Side-chain changes in a minibinder against gamma-glutamylcyclotransferase

The target is a gamma-glutamylcyclotransferase from Hyphomicrobiales, with the sequence: MPLYFAYGANMDVAAMTTRCPKSRPLGLARLAGRRFIVMEAGYASVVRDTRTFVHGLLWDLALSDTPALDRYEEVSHGLYRKAVLPVSRRPAGFVQALIYIGSSAREGAPKSGYLENVIASARALGLPALYISHLESLLPTRC

The starting design is a minibinder of 77 residues: MEEKLDAGPEFLKEIFRAISDGKKPKVGKLTKEQKEKIRDEYEGWKFMIEEEEATEEQRKKELKVLEGLEEILEKQK

Backbone model:
Amino acid sequence: MPLYFAYGANMDVAAMTTRCPKSRPLGLARLAGRRFIVMEAGYASVVRDTRTFVHGLLWDLALSDTPALDRYEEVSHGLYRKAVLPVSRRPAGFVQALIYIGSSAREGAPKSGYLENVIASARALGLPALYISHLESLLPTRC
Amino acid sequence: MEEKLDAGPEFLKEIFRAISDGKKPKVGKLTKEQKEKIRDEYEGWKFMIEEEEATEEQRKKELKVLEGLEEILEKQK
């Protein structure tokens, strides 16, 4: 069963369990050399940035759940592409994990409610406060 | 109060930032746990560089991090 690193909407354990019912969360992980962005389509992605990490949740992804995950990520429509990258996990070590990377590195405004849900998931998982502040900085400015 | 299990993110970010900016990281004498974390990062970065496509500019930046991590470990011997 492949390992899958979720850094966006699929950090919501309840929603991910519904989408991928045979898969299980394994714990927190980090992807070095990347920075979280909201891409122009309004969903999360990562871009290269040697200064920082992306924090997320590692999943034990059942093979039978992969088609549903690919549909959710709209791989066939080119919204996300699949990659395998090393992530550091708790308590220690690196694992190779499936990651969905957005097709564009251009940043844009998040879809209504989307980033708020990502932030809520990050808080529920206990991700670092400075990382959560970075996510919050990507919310649209209010008038 | 420092977090023993999760002290790595900020510690490592300072190192990555310094190397990426062409500066020497201020690491001093590292604990055994810190050395192990840096060694783990070195292996992960090496794998990423070897296996993932990158532009020449991206590869140069990533190689600077890898080499900086190696230099830190060599100075701790």
């Amino acid at each position: 069963m492949p390992l899958y690193f979720a850094y966006g909407a699929n950090m919501d354990v309840a929603a991910m369990t519904t989408r991928c019912p045979k898969s299980r969360p394994l714990g927190l992980a980090r992807l070095a050399g990347r920075r979280f962005i909201v891409m122009e389509a309004g969903y999360a992605s990562v871009v290269r940035d040697t200064r920082t990490f992306v924090h997320g949740l590692l999943w034990d992804l059942a093979l039978s759940d992969t088609p549903a995950l690919d549909r959710y990520e709209e791989v066939s429509h080119g919204l996300y592409r699949k990659a395998v990258l090393p992530v550091s996990r708790r308590p220690a070590g690196f694992v190779q994990a499936l990651i969905y990377i957005g097709s564009s590195a251009r940043e844009g405004a998040p879809k209504s409610g989307y980033l708020e849900n990502v932030i809520a998931s990050a808080r529920a998982l206990g991700l670092p406060a400075l990382y959560i502040s970075h996510l919050e900085s990507l919310l649209p400015t209010r008038c | 109060m420092e977090e023993k299990l999760d002290a790595g993110p900020e510690f490592l970010k300072e190192i990555f930032r310094a190397i990426s900016d062409g500066k020497k990281p201020k690491v001093g004498k590292l604990t055994k746990e810190q050395k192990e974390k840096i060694r783990d990062e070195y292996e992960g970065w090496k794998f990423m560089i070897e296996e993932e496509e990158a532009t020449e500019e991206q590869r140069k930046k990533e190689l600077k991090v890898l080499e900086g991590l190696e230099e830190i470990l060599e100075k701790q011997k």

The site consists mostly of strands and loops, where the target's arginines R34, R48 and R51 lie alongside nonpolar residues such as A32, F53, L85, P86 and F94. In the starting design, the binder's first helix lies against target T50, R51 and F53, and its second helix covers A32, P86 and F94. The loop that follows and the third helix meet the target around R48. All structures and binding outcomes described here are computed, and none comes from an experiment. Each variant is made from the current lead, initially the starting design, and compared with it.

1. The first variant combines E41Y in the second helix with E52R in the following loop, and predicted affinity falls sharply. In the lead, binder E41 rests against target F94, while binder E52 forms salt bridges with target R34 and R48 and touches L85. The variant cannot be placed reliably on the target, so its contacts are unknown. An arginine facing two arginines is plausibly repelled, but this pair does not separate the effects of its changes.

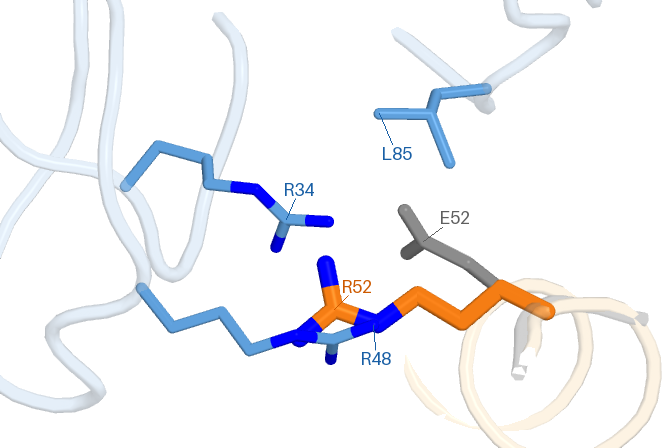
E52R near target R34, R48 and L85, with the variant laid onto the earlier design's pose, the old side chain in gray, the new one in orange and target residues in blue. The close-ups each come from a single predicted structure, whose polar contacts are dashed; the discussion ignores those that don't recur across predictions.

2. With D21N in the first helix and W45F in the second, the design is predicted to bind more weakly. Binder D21 pairs with target R51 in the lead, and binder W45 lies over target A32, G33 and T50. No dependable model of the new complex emerges. Asparagine lacks the charge for a salt bridge and phenylalanine covers less surface than tryptophan, so either change could contribute.

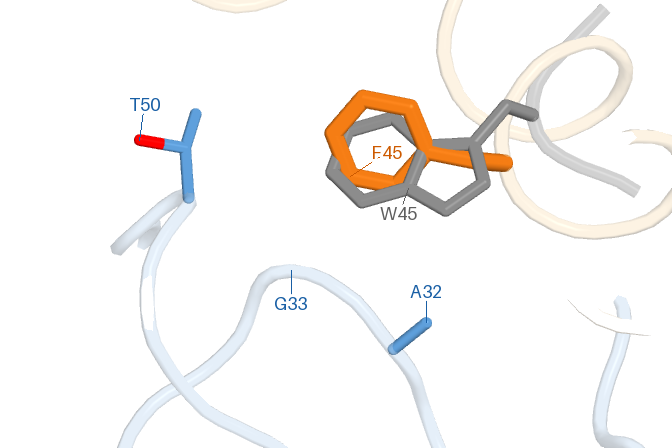
W45F beside target A32, G33 and T50.

3. Pairing A18P in the first helix with E41F in the second produces a large fall in predicted affinity. Binder A18 has no consistent contact with the target, whereas binder E41 touches target F94, and the variant's position on the target is uncertain. Proline lacks the backbone amide hydrogen that a helix uses, so it may distort the fold. The aromatic ring at position 41 could equally be responsible.

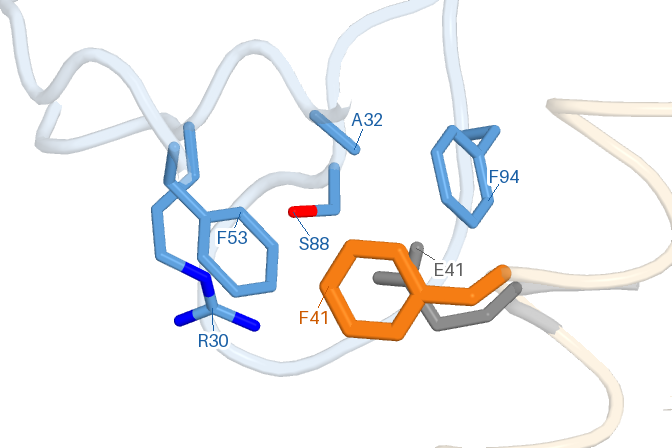
E41F among target R30, A32, F53, S88 and F94, with the variant superimposed on the earlier design's pose.

4. The single change E62R, in the third helix, is predicted to make binding much weaker. Binder E62 forms a salt bridge with target R48 in the lead, and the variant has no well-defined bound arrangement. The likely cause is charge reversal, which would replace an attraction to R48 with a repulsion.

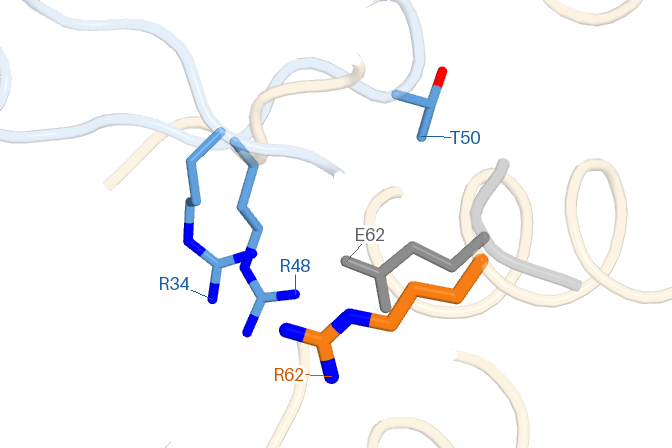
E62R near target R34, R48 and T50, with the variant laid onto the earlier design's pose.

5. When the loop carries E52V alone, predicted affinity falls. Valine might preserve some nonpolar contact with target L85, but it cannot reproduce the glutamate's salt bridges to target R34 and R48. The new complex is too uncertain to inspect, though the result suggests that the charge or reach of binder E52 matters.

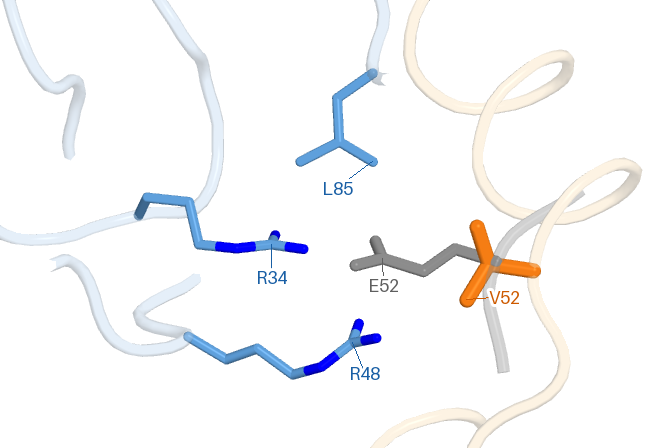
E52V near target R34, R48 and L85, with the variant overlaid on the earlier design's pose.

6. E41Y on its own gives a variant that is predicted to bind far more weakly. The lead's contact between binder E41 and target F94 gives way to a complex with no reliable geometry. This change is thus sufficient for a large loss, without the E52R that accompanies it in variant 1. Together with variant 3, it suggests that a bulky ring fits poorly here, even beside an aromatic target residue.

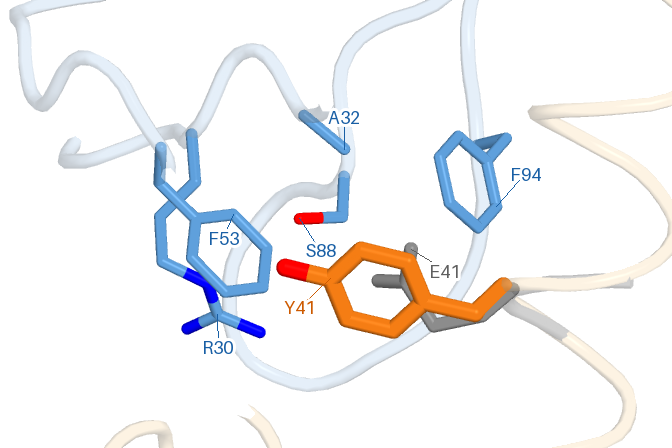
E41Y among target R30, A32, F53, S88 and F94, with the variant laid onto the earlier design's pose.

7. D21E, in the first helix, leaves predicted affinity about the same. The aspartate forms a salt bridge with target R51, whereas the longer glutamate finds no lasting partner. That bridge therefore appears dispensable, which points toward W45F as the cause in variant 2, although D21N also removes a charge that is kept here. The starting design remains the current lead.

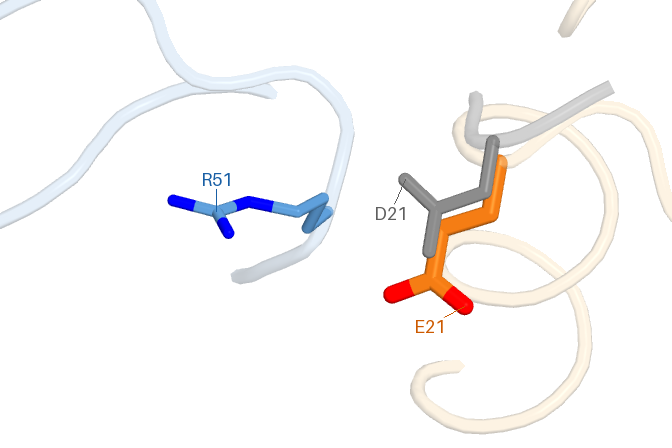
D21E beside target R51.

8. With F47I in the second helix and Q58E in the third, predicted affinity rises. Binder F47 touches target P86 and Q96, and the smaller isoleucine keeps only P86. Binder residue 58 still lies against target R48, but its hydrogen bond becomes a salt bridge. Elsewhere, binder S20 gains a hydrogen bond to the backbone of target T50, and binder E52 stops packing against R48. The added charge pair is a plausible source of the gain, though neither change is tested alone. Both are carried forward in the new lead.

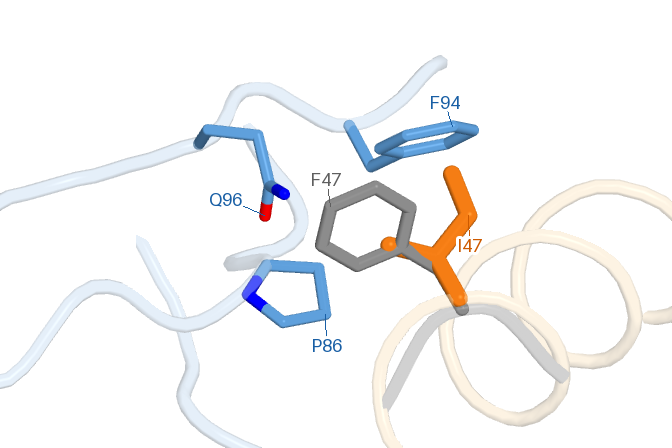
F47I beside target P86, F94 and Q96.

9. E51K, at the end of the second helix, makes no appreciable difference to predicted affinity. Binder E51 is hydrogen-bonded to target Q96, which the lysine only grazes. Neither that bond nor the negative charge seems essential, and the change is not kept.

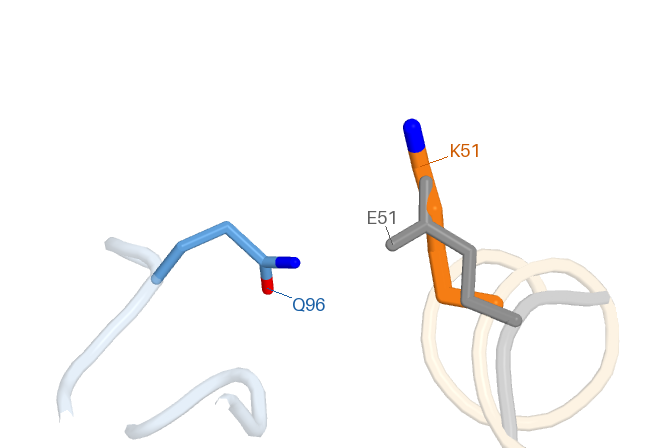
E51K beside target Q96.

10. A variant with P9M in the first helix and I47F in the second is predicted to bind about as tightly as the current lead. Methionine meets the same target residues as proline, namely R30, F53 and H55. The restored phenylalanine reaches target F94 and Q96 as well as P86. Meanwhile, binder S20 loses its bond to the backbone of target T50, and binder E41 loses a salt bridge that it makes with target R30 in the lead. Unless the two changes offset each other, position 47 accepts either side chain, which would favor Q58E as the explanation for variant 8. The lead is unchanged.

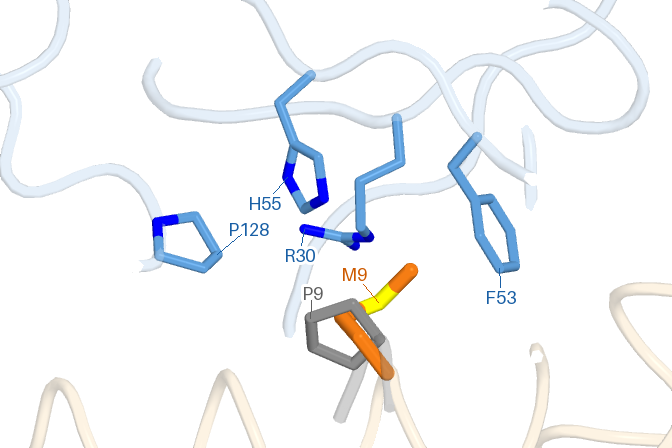
P9M with target R30, F53, H55 and P128.

11. G44M, in the middle of the second helix, brings a large rise in predicted affinity. Glycine has no side chain and scarcely reaches target P86 and F94, while methionine packs against both and against V87 and S88. The flexible, nonpolar side chain probably fills vacant space over this strand, and replacing glycine may also steady the helix. The gain comes even though binder K37 now lies near the like-charged target R30, and the same S20 and E41 interactions are lost as in variant 10. This variant becomes the current lead.

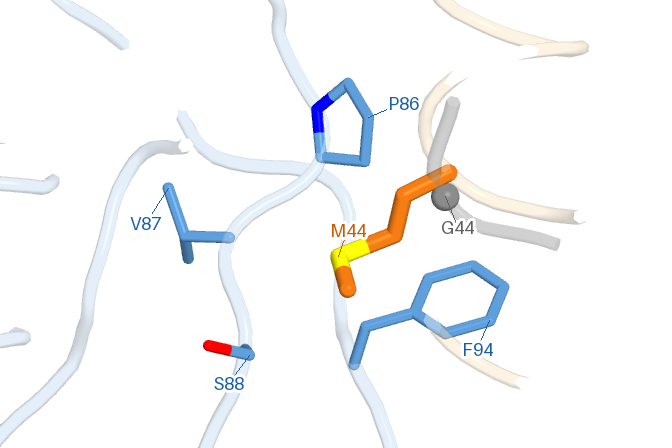
G44M against target P86, V87, S88 and F94.

12. When A54D in the loop accompanies E58W in the third helix, the design is predicted to bind more weakly. Binder A54 hardly contacts target R48, and the aspartate forms a salt bridge with it. Tryptophan at binder position 58 spreads over target R48, D49 and T50 but gives up the glutamate's salt bridge, and the backbone hydrogen bond from binder E53 to R48 also disappears. The new contacts apparently fail to make up for the old arrangement around R48. Neither change is retained.

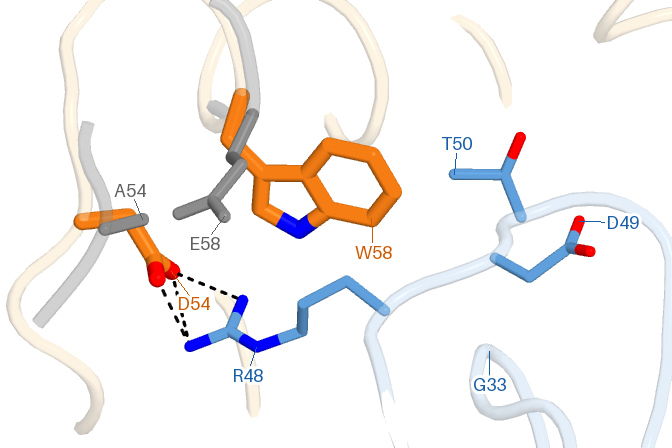
E58W and A54D with target G33, R48, D49 and T50.

13. Predicted affinity holds steady with E3K, near the binder's amino terminus. Neither side chain makes a persistent contact with the target, which probably explains why this charge reversal is tolerated. The current lead stays as it is.

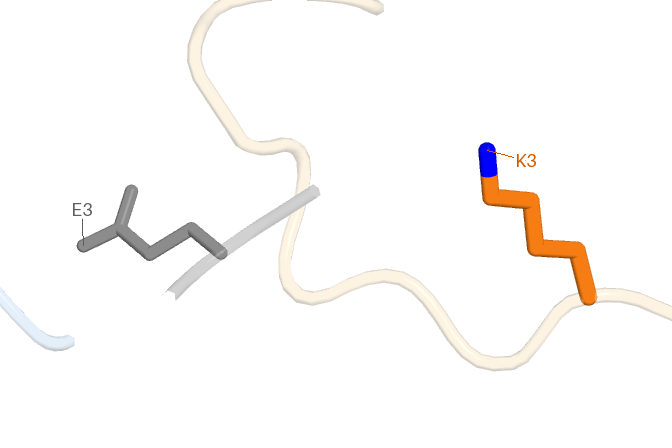
E3K with the old binder laid onto the new pose and no target residue close enough to be drawn.

14. R17V in the first helix and E51R in the second yield a variant that is predicted to bind more tightly. Binder residue 17 lies against target R51 before and after, but valine removes a positive charge from beside that arginine. Binder E51 has no stable contact in the current lead, whereas its arginine replacement forms hydrogen bonds with target Q96 and the backbone of V84. Binder E52 also gains a salt bridge with target R81, while binder R59 comes near the like-charged target R48. Reduced repulsion and the new bonds may both help. Since lysine at position 51 makes no difference in variant 9, any benefit there probably reflects arginine's reach and hydrogen bonding more than its charge. Both changes enter the lead.

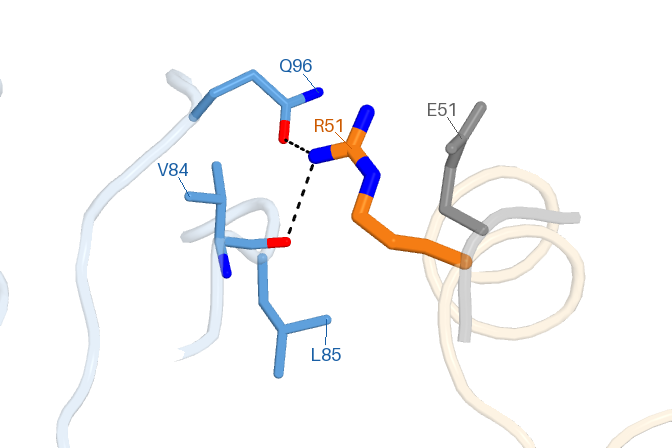
E51R beside target V84, L85 and Q96.

15. Combining F16Y in the first helix with D40T in the second leaves predicted affinity essentially level. Tyrosine keeps the phenylalanine's contacts with target A32, R51 and F53. Threonine loses the aspartate's hydrogen bond to the backbone of target G93, but rests against G93 and F94. Binder M48 gains contact with target P86 and binder E52 a salt bridge with target R48, while binder P9 and W45 lose contact with target R30 and T50, respectively. These exchanges seem to balance, and the variant is not adopted.

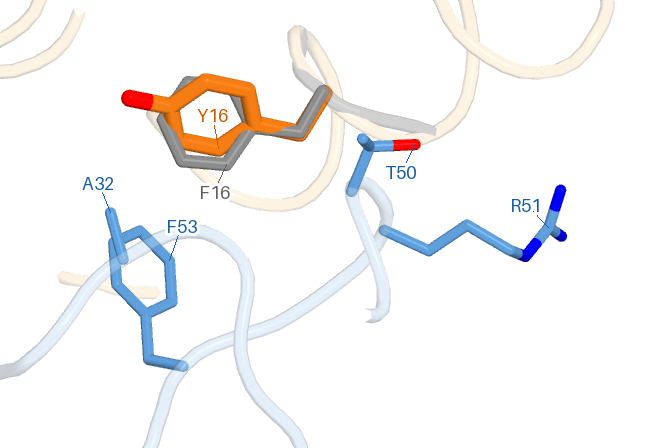
F16Y among target A32, T50, R51 and F53.

16. With E62K in the third helix, predicted affinity falls steeply. Binder E62 bridges both target R34 and R48 in the lead. The variant is modelled in a different pose, with the lysine against target M1. As in variant 4, a positive charge here appears incompatible with the target's arginines, and the change is discarded.

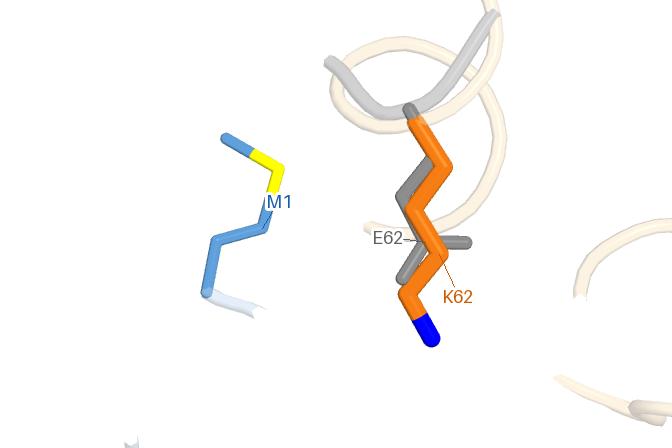
E62K and target M1, with the old binder laid onto the new pose.

The best design overall is variant 14, which carries R17V, G44M, F47I, E51R and Q58E and is predicted, with a confidently modelled interface, to bind far more tightly than the starting design. Its sequence is: MEEKLDAGPEFLKEIFVAISDGKKPKVGKLTKEQKEKIRDEYEMWKIMIEREEATEEERKKELKVLEGLEEILEKQK

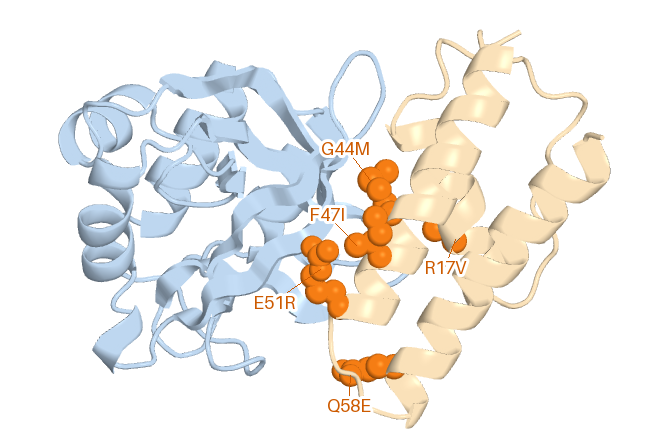
The whole final complex, with the target in pale blue, the binder in pale orange and side chains that differ from the start as orange spheres.

The predictions favor a binder that offers acidic side chains to the target's arginines. In the final model, binder E62 pairs with target R34 and R48, binder E58 with R48, and binder E52 with target R81. Single changes support glutamate at positions 52 and 62, while the evidence at 58 comes from paired changes. The predictions also favor a long nonpolar side chain at binder position 44, where methionine covers target P86, V87, S88 and F94 and gives the clearest individual gain.

Around these positions, binder F16 and W45 supply aromatic packing near target A32, and position 47 appears to accept isoleucine or phenylalanine against target P86. Valine at binder position 17 and arginine at 51 are favored as a pair. The models argue against a positive charge at 62, valine in place of glutamate at 52 and an aromatic ring at 41. Proline at 18, phenylalanine at 45, arginine at 52 and the combination of aspartate at 54 with tryptophan at 58 also warrant caution, although none of these changes is examined alone.